# Designing a minibinder against an Armatimonadota transcriptional regulator

The target is a transcriptional regulator from an Armatimonadota bacterium, possibly just one domain of it.

Target sequence: MKLLTIIYDSGIDETMMDLVESLGVSGWTKLSDLLGSGGRGPKLNSAIFPGTNHLLLVAVPDDQVERIRLALRRLQSEFRLKPGITLLCQDVEMLP

Starting binder sequence: SSDEELDLLVDYFEEALQKLAELAKKGATKEEVIKALEEIAKKAEEQGVEKFKKIVEELIKKYENEPISNMEFMKLLYKDINTRKLQIPKR

The predicted pose of the binder on its target:
Amino acid sequence: MKLLTIIYDSGIDETMMDLVESLGVSGWTKLSDLLGSGGRGPKLNSAIFPGTNHLLLVAVPDDQVERIRLALRRLQSEFRLKPGITLLCQDVEMLP
Amino acid sequence: SSDEELDLLVDYFEEALQKLAELAKKGATKEEVIKALEEIAKKAEEQGVEKFKKIVEELIKKYENEPISNMEFMKLLYKDINTRKLQIPKR
Repeated sequence: MKLLTIIYDSGIDETMMDLVESLGVSGWTKLSDLLGSGGRGPKLNSAIFPGTNHLLLVAVPDDQVERIRLALRRLQSEFRLKPGITLLCQDVEMLP
Repeated sequence: SSDEELDLLVDYFEEALQKLAELAKKGATKEEVIKALEEIAKKAEEQGVEKFKKIVEELIKKYENEPISNMEFMKLLYKDINTRKLQIPKR
């Protein structure tokens, strides 16, 4: 099993969730409206109005990781500004 | 619509976001914010980017009569304008 952590700009949430549901994952957990600091884009283009991210946790079989990675990169390319999507992958054991 | 029109749309969204940040630092009122955004929308329309004007008017209408502070009004507009900017399709 792999645990996928997907961090993305909250502005693409509708499209992200449509994709995630279409991928047929067994479940997801979302943390919404998170603050962060990174070297990307206008997310923090003003100190007074910081942008927000969402974070998804999805546990998937090992053989699904590449399919999900490619789908996320395709999604990113559909937008003119190519909003940031961070994908982290960790080995995990789902306990009964 | 073309690449040039979509690039202008991005530019007007960025101008609006920068203006909102400036107005927030000055403690602007809802009326001052609406006037400033409508001025940018008029410029965009004159340059053929009518979609920017439609989006800005929609977002102002969404919040202008809500019982929220001037700062919260600017925060909600900023968030929604940034969301619409990010949703601009590649083509």

Every structure and binding outcome here comes from prediction rather than experiment.

## The binder's helices and C-terminal tail

If you make D7E, K75Q and P89Q in the starting binder, our first working design, predicted binding falls sharply. Beforehand, D7 on helix 1 forms a salt bridge with target R80, K75 on helix 4 rests on target F49, and P89 in the tail grazes target residues 78 to 80. The variant has no reliable pose, so we cannot read its contacts or blame one mutation.

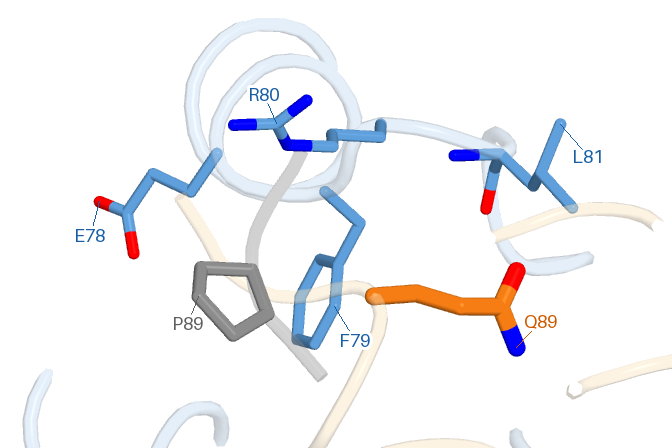
P89Q beside target E78, F79, R80 and L81, with the old side chain gray, the new one orange and the target blue. The close-ups each come from a single predicted structure, whose polar contacts are dashed; the text counts only contacts that most of the models share.

With M74E, K75G and I88A, the binder is predicted to grip far less well. M74 and K75 on helix 4 originally lie by target F49, while tail residue I88 packs on target R80 and pairs with its backbone. No convincing complex emerges. Lost nonpolar surface could matter at either site, and glycine tends to destabilize helices.

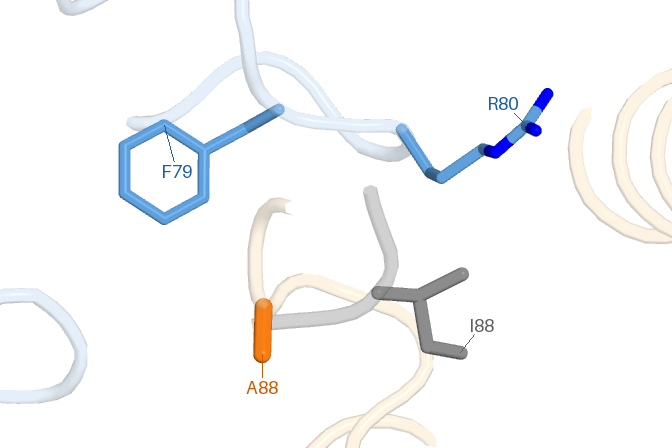
I88A beside target F79 and R80.

The single mutation A24D likely gives a far looser binder, by the prediction. A24 on helix 1 sits against target I48 and F49, and the variant cannot be placed with confidence. A carboxylate would plausibly pay heavily for shedding water against these hydrophobic residues.

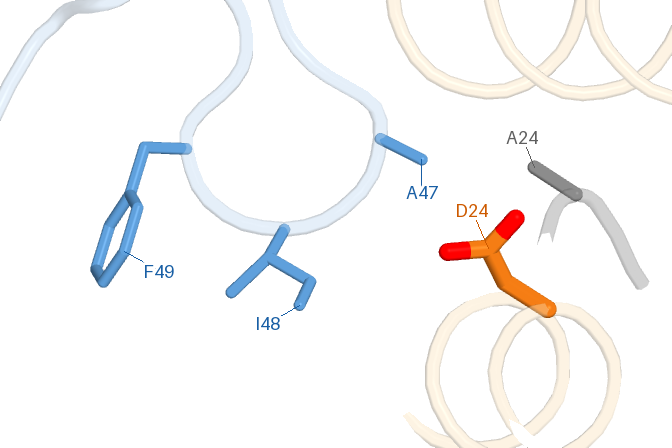
A24D beside target A47, I48 and F49.

If you make L20F, Y78W and P89E, computed binding drops steeply. L20 on helix 1 brushes target F49, Y78 on helix 4 leans on it, and P89 lightly touches the target from the tail. Again the pose is uncertain. Larger rings may crowd F49, or the tail may miss its stiff proline.

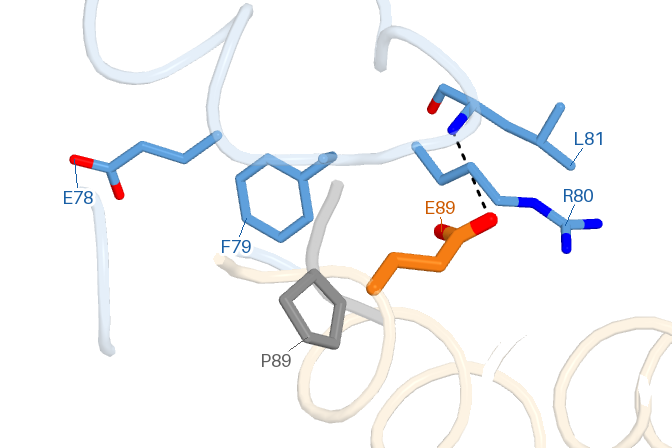
P89E beside target E78, F79, R80 and L81.

## The tail along target residues 78 to 82

With K90V, the predicted grip is about the same. Tail residue K90 makes backbone hydrogen bonds to target E78 and R80, but holds its positive charge near target K82. Valine keeps the bonds, removes the like charge and packs on target E78 and F79, with no evident net benefit. We keep the working design.

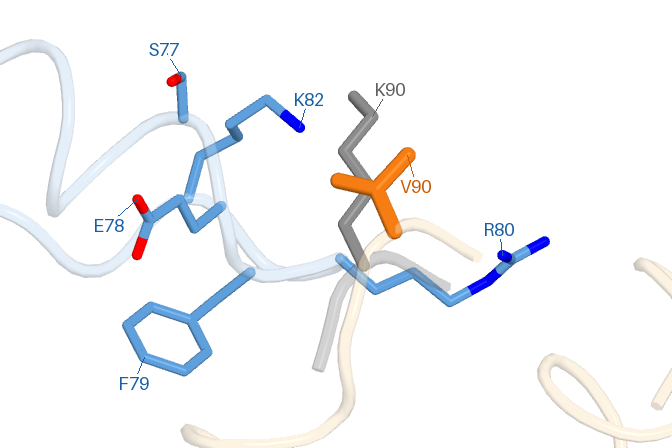
K90V beside target E78, F79, R80 and K82.

The K90E variant is expected to bind more tightly and becomes the working design. Both backbone bonds persist, and glutamate forms a salt bridge with target K82. Turning repulsion into attraction is a reasonable explanation in this setting.

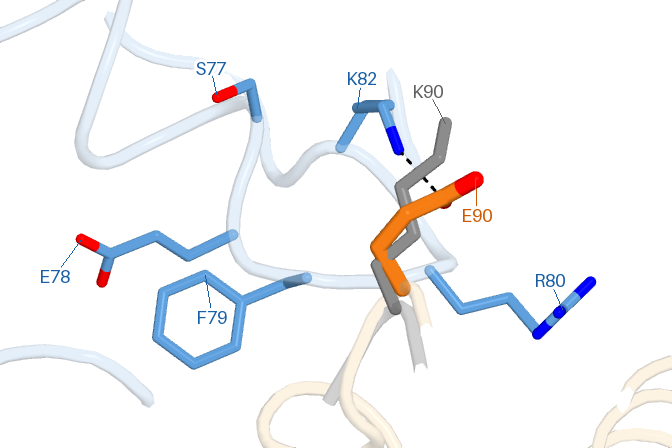
K90E beside target E78, F79, R80 and K82.

If you make A21V, A24L and E90F, predicted binding goes down substantially. On helix 1, V21 presses on target F49 where alanine only grazed it, and L24 retains the contacts with target I48 and F49. F90 keeps the backbone bonds but forfeits the salt bridge, and binder M71 loses touch with F49. Added bulk may disturb the fit, though the three effects cannot be separated.

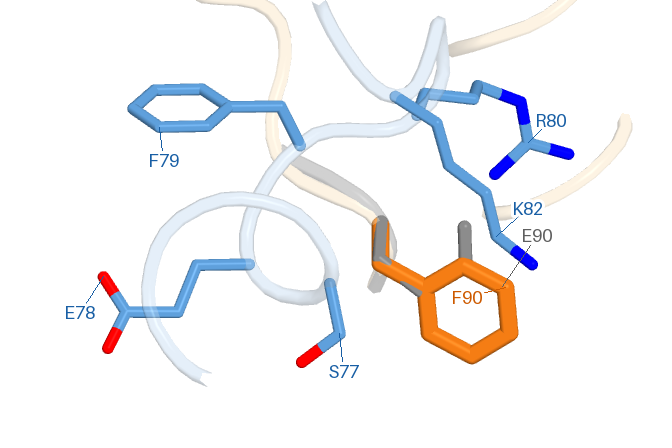
E90F beside target E78, F79, R80 and K82.

With I88F, the modelled grip is much weaker. Isoleucine packs on target R80 while their backbones hydrogen-bond, whereas the phenylalanine variant finds no dependable pose. Perhaps the ring is too large, or a beta-branched residue better supports an extended backbone here.

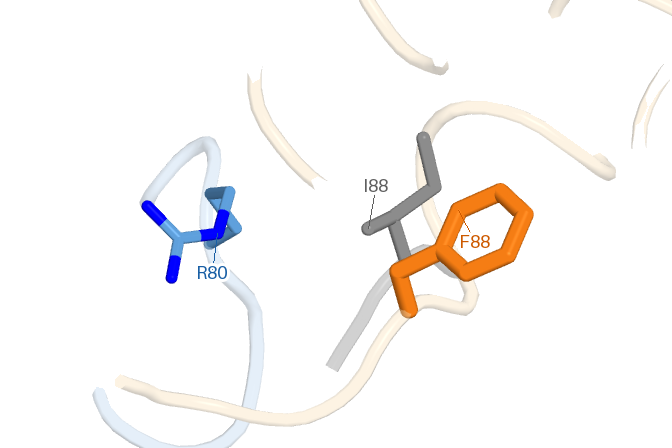
I88F beside target R80, with the variant laid onto the earlier design's pose.

## The end of helix 4 and the face of helix 1

The Q87N design is predicted to be tighter, and we carry it forward. In the preceding working design, Q87 at the end of helix 4 only skims target G11 and F79. Asparagine hydrogen-bonds to the G11 backbone and packs against F79. Being one carbon shorter, it probably positions the same amide group more comfortably.

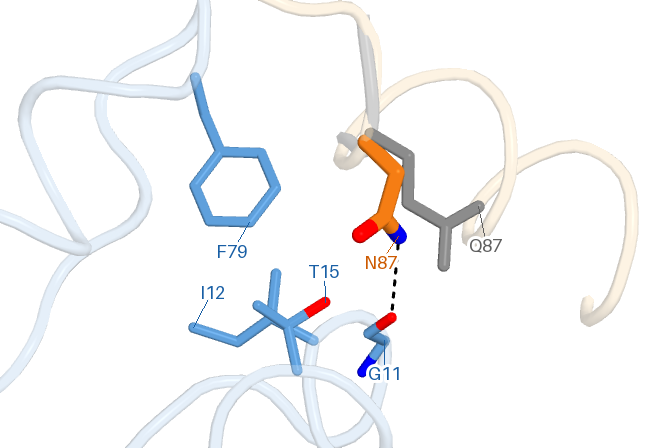
Q87N beside target G11, I12, T15 and F79.

If you make A21Q, K85L and I88V, computed binding goes up, and all three join the working design. Q21 reaches from helix 1 to hydrogen-bond with the target I48 backbone and pack on target P50, where alanine made only glancing contacts. L85 on helix 4 meets target L81 as lysine did, now pairing two hydrophobic residues. V88 gives up packing on target R80 but preserves the backbone pairing.

The neighbors adjust too. Binder A24 trades target F49 for A47, binder K25 gains target I48, and binder V10 moves from target L81 to R80. Binder D3 loses a backbone hydrogen bond to R80. The credit belongs to the set, since none of the three is tested alone.

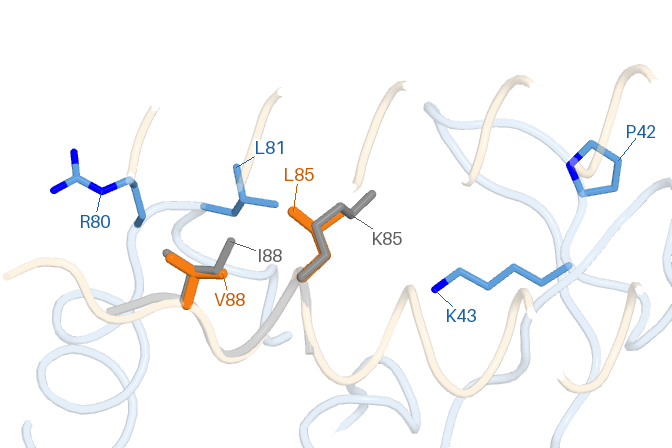
I88V and K85L beside target P42, K43, R80 and L81.

## Around target R80 and K82

With E90L, the binder is expected to grip about as well, so glutamate stays. Leucine loses the salt bridge to target K82 and the packing on target E78, yet retains both backbone bonds. The bridge therefore looks dispensable in this working design, and the contacts do not fully explain why glutamate helped earlier.

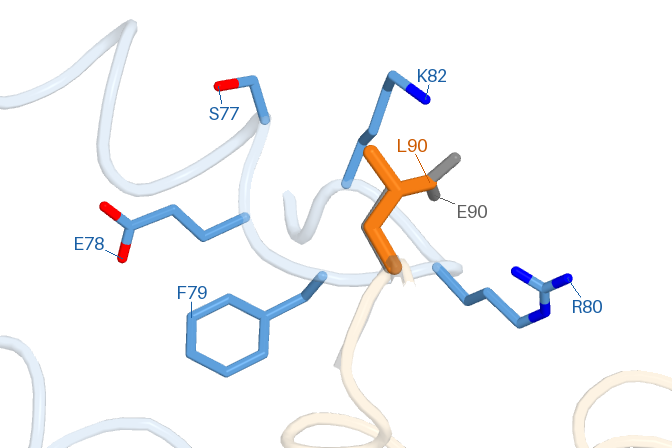
E90L beside target E78, F79, R80 and K82.

The D3E variant is predicted to be on par with the working design and is not adopted. D3, early in helix 1, forms a salt bridge with target R80, which the longer glutamate hardly reaches. Binder D7 also pairs with R80 and may make this bridge redundant.

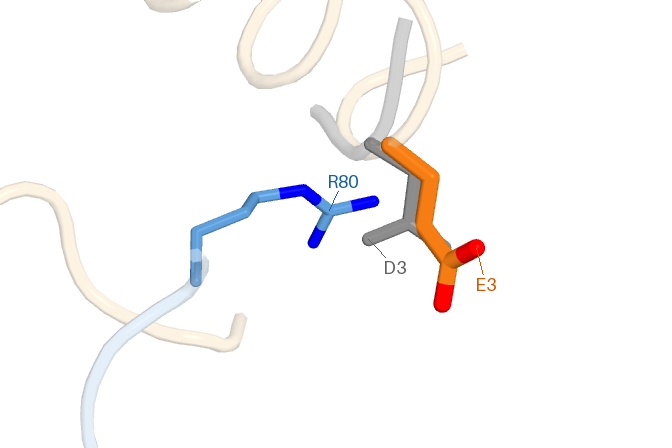
D3E beside target R80.

If you make D7F, E14Q and E90M, predicted binding goes down. F7 only brushes target R80, ending that salt bridge, while position 14 on helix 1 remains in faint contact with target L81. M90 keeps its backbone bonds and packs on target F79, but loses the bridge to target K82. Because E90L is tolerated, suspicion falls on D7F, although it is not isolated.

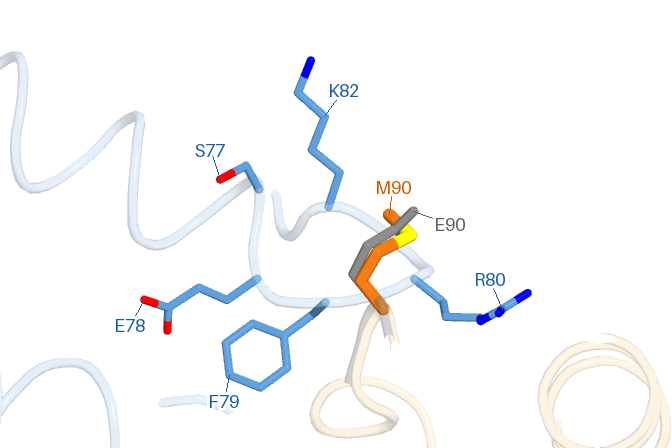
E90M beside target E78, F79, R80 and K82.

## The helices against the target's loops

With Y78F, the computed grip is essentially unchanged, and we retain tyrosine. In the working design, this helix 4 residue lies against target P50, and phenylalanine does likewise. The ring seems to supply the contact, with little help from the hydroxyl.

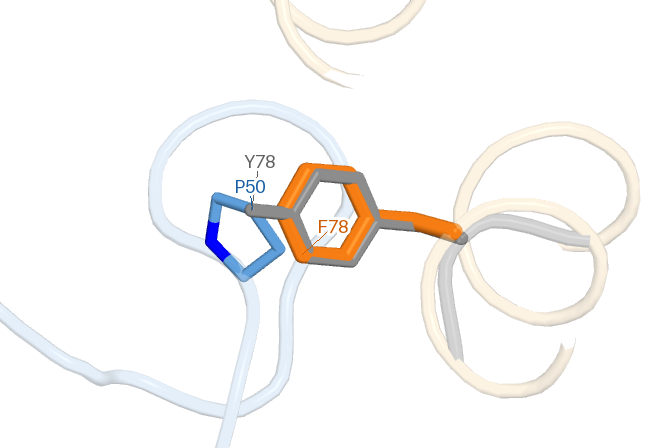
Y78F beside target P50.

The combination K75I, Y78F and L86F, all on helix 4, is predicted to be far looser, and its pose shifts. Position 75 moves from target S46 and A47 to F49, and position 78 from target P50 to L44 and F49. L86 originally nestles against target D9, G11 and I12; phenylalanine leaves I12 and adds R40, G41, L81 and P83. Binder Q21 loses its hydrogen bond and packing, and binder A24 lets go of target A47.

Notice that touching more residues need not improve a design. Since Y78F alone is neutral, the other two mutations are the likelier causes.

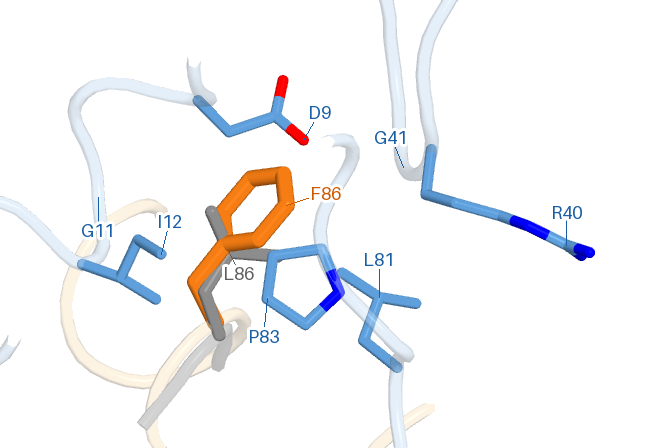
L86F beside target D9, G11, I12, R40, G41, L81 and P83.

If you make L86R alone, modelled binding falls a long way. Arginine keeps the contact with target G11 but loses D9 and I12, forming no salt bridge despite the nearby acid. Binder Q21 again loses its contacts, while binder A24, K75 and Y78 settle on target F49. This site apparently suits leucine's compact, nonpolar shape, and disturbing it seems to affect distant contacts.

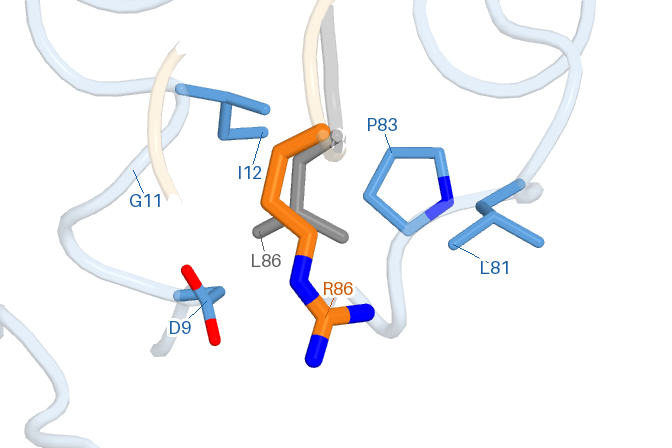
L86R beside target D9, G11, I12, L81 and P83.

With L6K, K75F and E90K, the predicted grip is far worse. Beforehand, L6 on helix 1 packs on target R80, K75 lies against target S46 and A47, and E90 pairs with target K82. The variant yields no trustworthy pose. Two new lysines near R80 and K82 suggest repulsion, but the bulky F75 could contribute too.

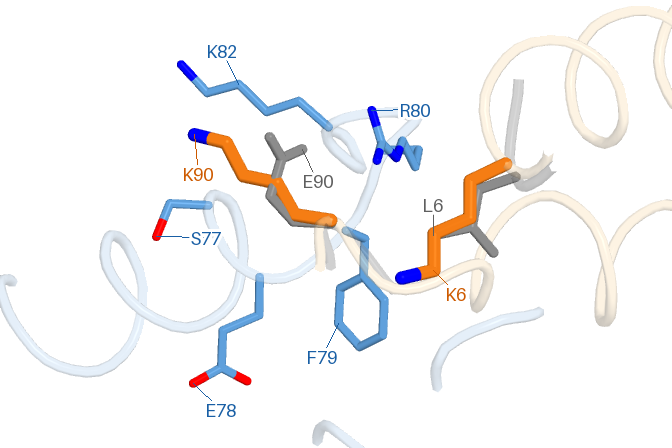
E90K and L6K beside target E78, F79, R80 and K82.

The A24S variant is likely looser than the working design, according to the prediction. Serine preserves alanine's packing on target A47 and I48 and even adds a hydrogen bond to the A47 backbone. That bond may not repay the cost of burying a hydroxyl, and serine also favors helices less than alanine does.

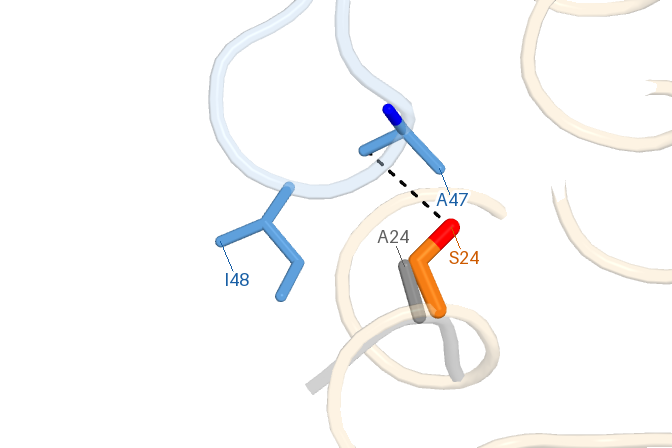
A24S beside target A47 and I48.

## What this target asks of a binder

The best design carries A21Q, K85L, Q87N, I88V and K90E. It is predicted to bind far better than the starting binder, with a confidently modelled interface.

Final binder sequence: SSDEELDLLVDYFEEALQKLQELAKKGATKEEVIKALEEIAKKAEEQGVEKFKKIVEELIKKYENEPISNMEFMKLLYKDINTRLLNVPER

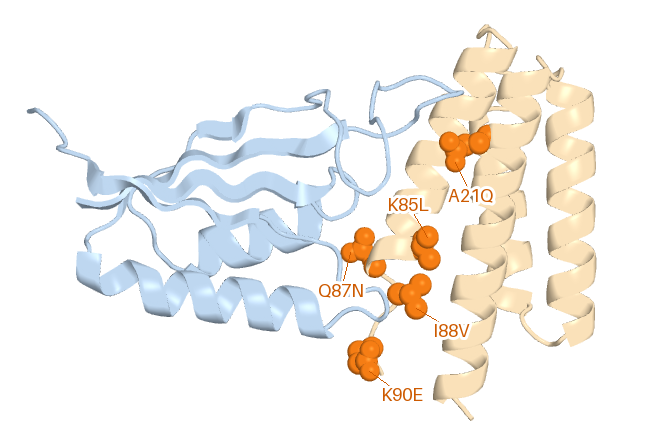
The final complex, with the target pale blue, the binder pale orange and side chains that differ from the start shown as orange spheres.

Along target residues 78 to 82, the predictions favor a tail that hydrogen-bonds through its backbone at binder positions 88 and 90. Valine or isoleucine suits 88, while phenylalanine does not. Glutamate at 90 complements target K82, though leucine does about as well. Helix 1 meets target R80 with the acids D3 and D7 and the nonpolar L6 and V10, and the D3 bridge appears expendable.

At the end of helix 4, the predictions favor leucine at 86, against target D9, G11 and I12, and asparagine at 87, which in the final model hydrogen-bonds to target G11 and T15. Nearby, binder N82 hydrogen-bonds to target D9, and binder L85 packs on target L81.

At the target loop spanning S46 to P50, they favor a small, nonpolar alanine at binder position 24 and tyrosine or phenylalanine at 78. Binder Q21, part of a beneficial trio, bonds to the loop's backbone. Binder K75 is worth keeping, although it is only ever changed alongside other residues.

The predictions argue most directly against aspartate or serine at binder position 24, phenylalanine at 88 and arginine at 86. Less conclusively, they discourage extra bulk against the target's loops and added positive charge near target R80 and K82.